Researcher: The starting design is an 87-residue minibinder against a GrpB family protein from Motiliproteus coralliicola.

Target: MKQASVELSEYSPDWPSKFEIEKRFLLEVAGSYNHGTIEHVGSTSIPGLIAKPVIDIMFGVKSLEESKPAIKILTNNGYSYFPYKGDVMHWFCKPSNEFRTHHLYLIPFQSPLWNERINFRDILRNNKSIAEAYSRIKIELASKYKNDRELYTTEKWPFIKQVLESA

Starting binder: VSLLDLFTEEQRKILLEKYNEIKKEKGEIIDKSELSDDTVKEVLLFMFSKPSDESIDFLMKIYKQISKNPESAKAFFSNFGDYADGY

In silico complex, binder last:
């Protein structure tokens, strides 16, 4: 199998700026579909946390159906669309599936998935010991599943679930 | 399980037509009558990056069909990678 290897980077202070640049671009090209906020999520949104250097962006929408026309707009503007979990989100990566600098999620604002990702982010932002524990687990999993990005992702879930439940 | 095996005969016809359309637009004189795994992957990657309204509906239907079977999902994601989880 030829999955990209799991490569973790030390936290970069440039990541928040890369988010803000892309947020401004998204508002310019697809802002008419934005409902609620556009949020920096995932590990690059947590200061000091080791992460794959990919900026995860949640773009709030009114509904998946109402935002469906934004798919073509975004793919005309550098994104690739993938129909992953199309009942809860529209999912994109940029500039390509093989080389990702950004992940974009059009998610109904304040839906269950939206709230879960925000809650996890905010817990880690406000609890250094939990963020450090997540960092150690990611390093261990990246080493163990260096060539299996899918298992790396799925094996993180028990920790994520525990954090969300203990809040 | 090969990538080609994930699709119905009707879906393969749609993919083949799209492949020939893409090649014609690039000025290539190609008129394939059969698909391969590599051709299917090429067409899907193009559709991911430059979908039409019809392609979006097709891709959504394909994903729902593939996601119902764990072996089919594994075969698909081994060619295109997993989605990110946002955590």

How does it sit?

Modeller: Every structure and outcome here is a model's prediction, with nothing measured in an assay. The binder's second, third and fourth helices gather around the target's Y81, F82, P83 and Y84. Its C-terminal tail reaches farther, placing Y87 against target E116, R117, F120, W157 and I160.

Researcher: M60, in the binder's third helix, rests on target K68. Is predicted binding diminished in the M60L variant?

Modeller: No, it is about the same, so the starting design remains the incumbent. Leucine only grazes target K68, Y81 and G86, suggesting that methionine's particular shape matters little here.

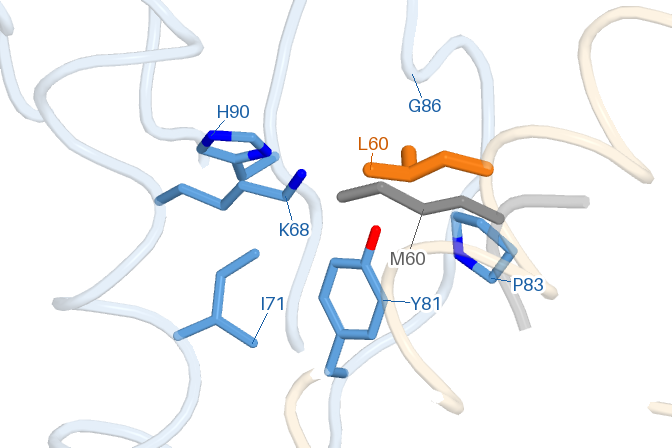
M60L near target K68, Y81 and G86, with the old side chain gray, the new one orange and target residues blue. These views use one predicted model apiece and draw its polar contacts as dashes; the text counts only contacts that most of the models share.

Researcher: Binder I56 contacts target I71 from the third helix, and A84 meets target H103 from the tail. Would I56Y+A84I disrupt binding?

Modeller: Yes, predicted binding is weaker, and the model cannot place the variant reliably. Both side chains grow, so crowding is possible, but either could be responsible.

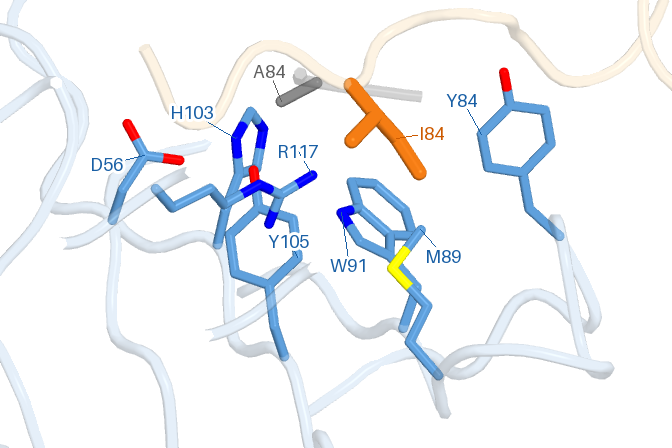
A84I with target Y84, W91, H103 and Y105.

Researcher: At the tail's tip, G86's backbone hydrogen-bonds to target Y105. Y87, besides its packing, hydrogen-bonds to target S43, E116 and Y134. Would G86K+Y87K make a stronger or weaker binder?

Modeller: Much weaker, by prediction, with no dependable placement. I suspect lysine poorly replaces a ring among aromatic neighbours, and added positive charge may be unwelcome near target R117.

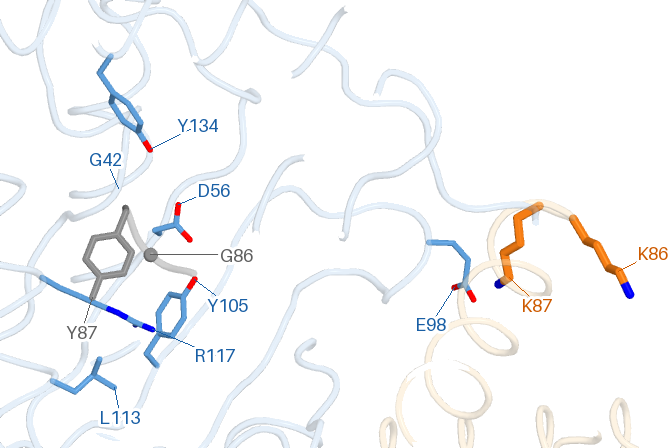
G86K+Y87K laid onto the earlier design's pose, with target Y105, R117 and Y134.

Researcher: Binder L45, in the second helix, brushes target E98, while D53, in the third, brushes target K72. Is binding diminished with L45V+D53E?

Modeller: Yes, it is predicted to be, and the binding geometry becomes uncertain. Such light contacts don't explain the loss from two conservative changes.

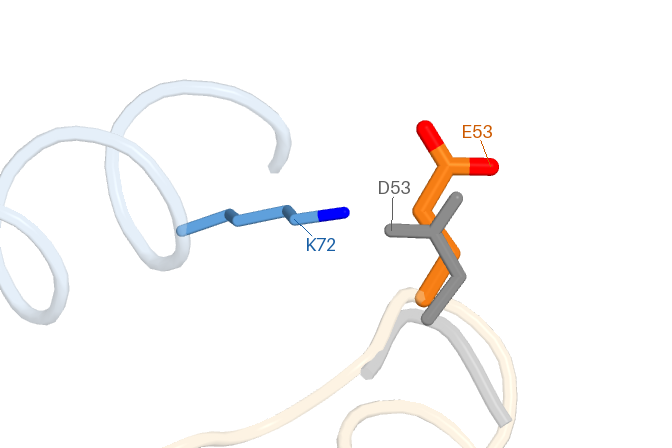
D53E beside target K72.

Researcher: Would A84D disrupt binding, given the tail alanine's contact with target H103?

Modeller: No, it greatly enhances predicted binding and becomes the incumbent. D84 forms a salt bridge with target K52, and its backbone hydrogen-bonds to target Y105. It also nears the like-charged target D56, and binder D85 loses its bridge to target K156. The basic residues around the tail probably make an extra acid worth those costs.

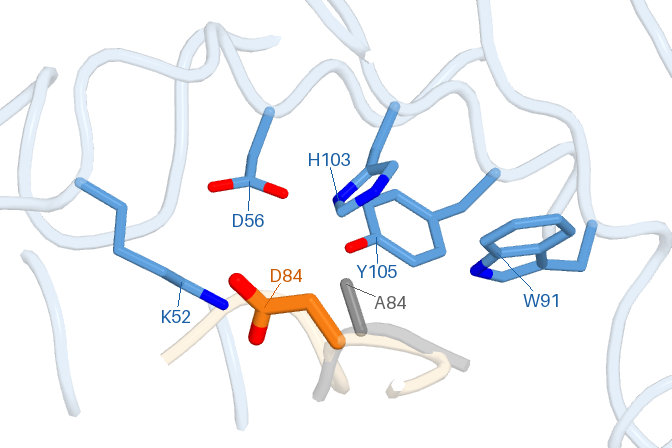
A84D among target K52, D56, H103 and Y105.

Researcher: Binder D57 now has no lasting target contact, while F76, in the fourth helix, lies against target F82. Is D57L+F76D stronger or weaker?

Modeller: Far weaker in the prediction, and it finds no convincing fit. Putting a charge where two rings met is a plausible cause, though D57L may contribute.

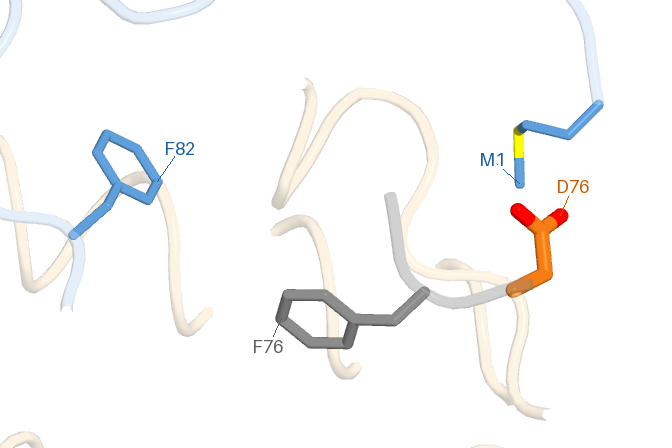
F76D with target M1 and F82.

Researcher: S78, also in the fourth helix, just reaches target Q3. Is binding diminished in the S78T variant?

Modeller: Yes, predicted binding falls. Threonine skims target M1 instead, which explains little. Its branching close to the backbone may suit the helix poorly.

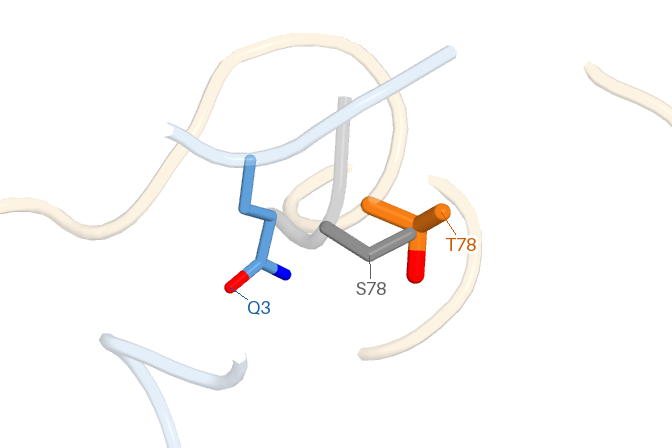
S78T near target Q3.

Researcher: Binder L45 currently leans on target N97 and E98, and D53 pairs with target K72. Would L45A+D53Y disrupt binding?

Modeller: Yes, severely, according to the model. Alanine makes no consistent contact, and tyrosine lies against target P69 and K72 without the salt bridge. Either the lost packing or the lost charge could account for it.

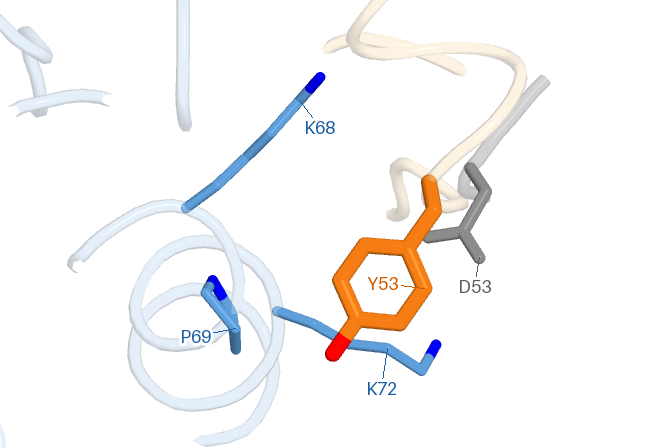
D53Y with target K68, P69 and K72.

Researcher: With binder D57 still lacking a steady partner and F76 on target F82, would you call D57I+F76M stronger or weaker?

Modeller: Much weaker, as modelled. I57 finds no partner, and M76 still touches target F82, so the contacts leave it unexplained. A flexible chain may replace the ring poorly, or losing D57 may matter.

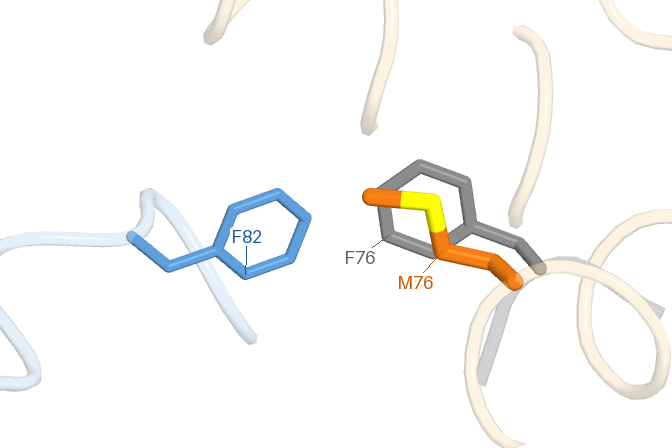
F76M beside target F82.

Researcher: Is binding diminished by L45F, which replaces the leucine resting on target N97 and E98?

Modeller: Yes, the predicted drop is large. Phenylalanine keeps target N97 but loses E98, while binder I56, M60 and Y63 lose contacts along target Y81 to P83. The bulkier ring may shift how the helices sit.

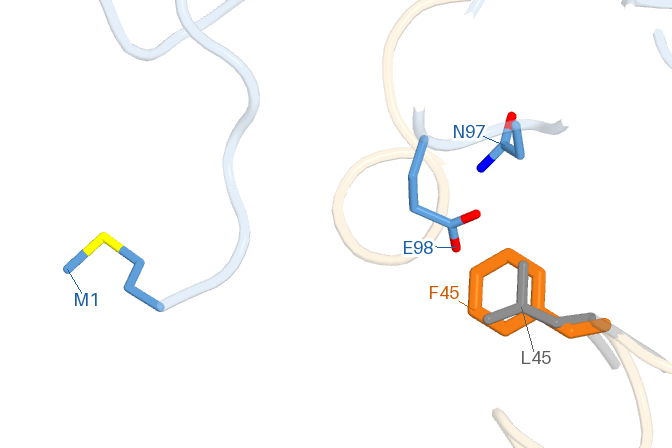
L45F with target M1, N97 and E98.

Researcher: Binder I56 now contacts target Y81, and G81, at the tail's base, lightly touches target Q3 and R100. Would I56F+G81H disrupt binding?

Modeller: Yes, predicted binding falls sharply, with no trustworthy arrangement. Both variants with an aromatic at 56 lose ground, hinting at limited room, but neither isolates it. Replacing glycine could also restrict the tail.

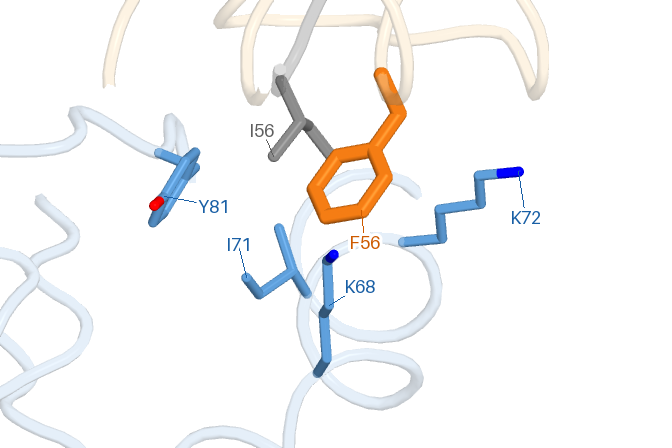
I56F with target K68, I71, K72 and Y81.

Researcher: In the second helix, F48 touches target F82 and bonds backbone to backbone with target Y81, while S49 skirts target T75, Y79 and S80. The tail's D82 bridges to target K52 and R149 and hydrogen-bonds to R100 and T153. Is F48M+S49K+D82I stronger or weaker?

Modeller: Stronger, by prediction, making it the incumbent. M48 keeps the backbone bond and fits against target S80, Y81, F82 and N97, while K49 makes only glancing contacts. I82 exchanges the polar partners for target F82, Y84 and W91. Covering that aromatic patch may outweigh the lost bridges, but no change earns the credit alone.

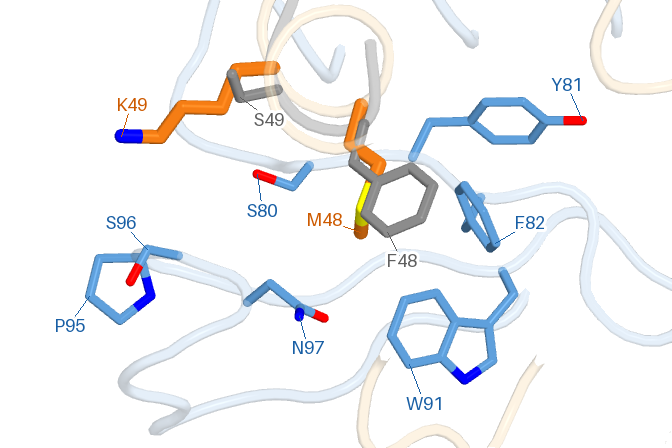
F48M and S49K with target S80, Y81, F82, P95 and N97.

Researcher: Binder D57 now pairs with target K68, K74 in the fourth helix touches target E150, and I82 covers the aromatic patch. Is binding diminished with D57Y+K74D+I82S?

Modeller: Yes, greatly, the model predicts. Y57 loses the salt bridge, D74 faces the like-charged target E150, and S82 leaves the patch for target R100 and R149. Each is a plausible cost.

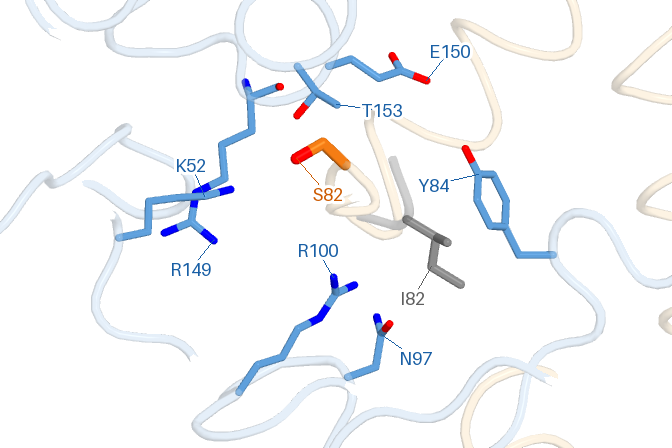
I82S with target Y84, R100 and R149.

Researcher: Binder M60 lies against target K68, and S78 now hydrogen-bonds to target E150. Would M60E+S78D disrupt binding?

Modeller: No, it enhances predicted binding and takes over as incumbent. E60 forms a salt bridge with target K68 and touches P83, while D78 sits near the like-charged target D148. The bridge is the likelier benefit, since leucine at 60 brought no gain, but this pair doesn't isolate it.

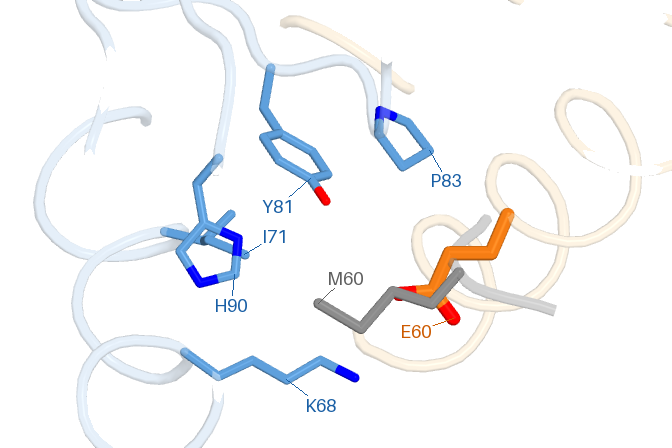
M60E with target K68, Y81 and P83.

Researcher: Binder F76 still meets target F82. Would F76Y be stronger or weaker?

Modeller: Far weaker, in the model. Tyrosine keeps that contact, but binder L59 and Y63 lose theirs with target F82, and I56 loses target Y81. The added hydroxyl may unsettle a close nonpolar cluster, which fits the poor showing of the other variants replacing F76.

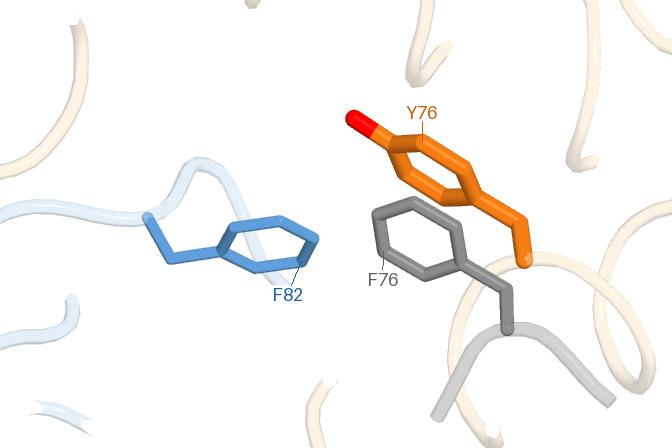
F76Y beside target F82.

Researcher: Binder K49 now hydrogen-bonds to the backbone of target G78 and P95. Y63, in the third helix, spans target F82 to K85, bonding to K85's backbone. D84 now bridges to target K85 and R117. Is binding diminished with K49Q+Y63T+D84G?

Modeller: Yes, predicted binding is greatly diminished. Q49 loses the hydrogen bonds, T63 retains only target P83, and G84 cannot form salt bridges. All three remove interactions, so the blame cannot be divided.

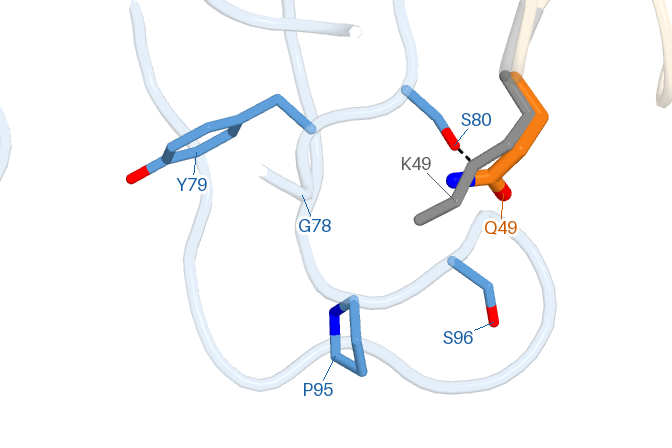
K49Q with target G78, S80, P95 and S96.

Researcher: Binder I82 sits on target F82, Y84 and W91, and Y87 still hydrogen-bonds to target S43, E116 and Y134 from its pocket. Would I82V+Y87F disrupt binding?

Modeller: Yes, the predicted loss is large. Both keep their packing partners, but F87 loses its hydrogen bonds, including those through the backbone, and binder D84 switches partners. Tyrosine's hydroxyl may hold the tail in register, although the smaller valine could also contribute.

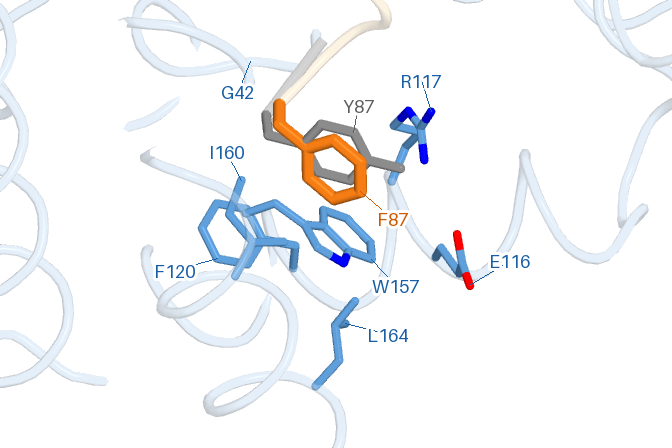
Y87F with target E116, R117, F120, W157 and I160.

Researcher: Which design is best overall?

Modeller: The incumbent, carrying F48M+S49K+M60E+S78D+D82I+A84D. It is predicted to bind far better than the start, with a confidently modelled interface.

Final binder: VSLLDLFTEEQRKILLEKYNEIKKEKGEIIDKSELSDDTVKEVLLFMMKKPSDESIDFLEKIYKQISKNPESAKAFFDNFGIYDDGY

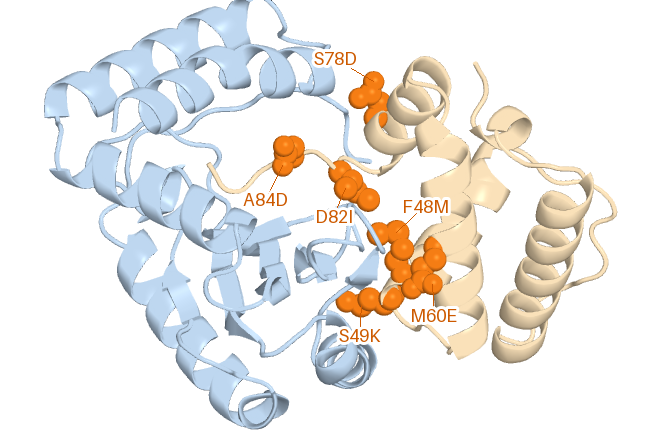
The final complex, with the target pale blue, the binder pale orange and side chains that differ from the start as orange spheres.

Researcher: What does this target want from a binder?

Modeller: The predictions favor close, largely nonpolar packing around target Y81 to Y84, supplied by binder M48, I56, L59, Y63, F76, F77 and I82. Keep phenylalanine at 76 and leucine at 45, where even single changes to tyrosine and phenylalanine, respectively, are costly.

They also favor acids facing the target's basic residues. Aspartate at binder 84 is the only gain traced to a single change, and ends up paired with target K85 and R117. Binder D85 meets target K52 and R149, E60 meets target K68, and D53 meets target K72. Binder K49 reaches target backbone, while Y87 provides both a ring and hydrogen bonds at the tail's tip.

Avoid threonine at binder 78. On the less certain evidence of combined changes, also avoid aromatics at 56, hydrophobic replacements for D57, an acid at 74, smaller side chains at 63 or 82, and lysines at the tail's tip.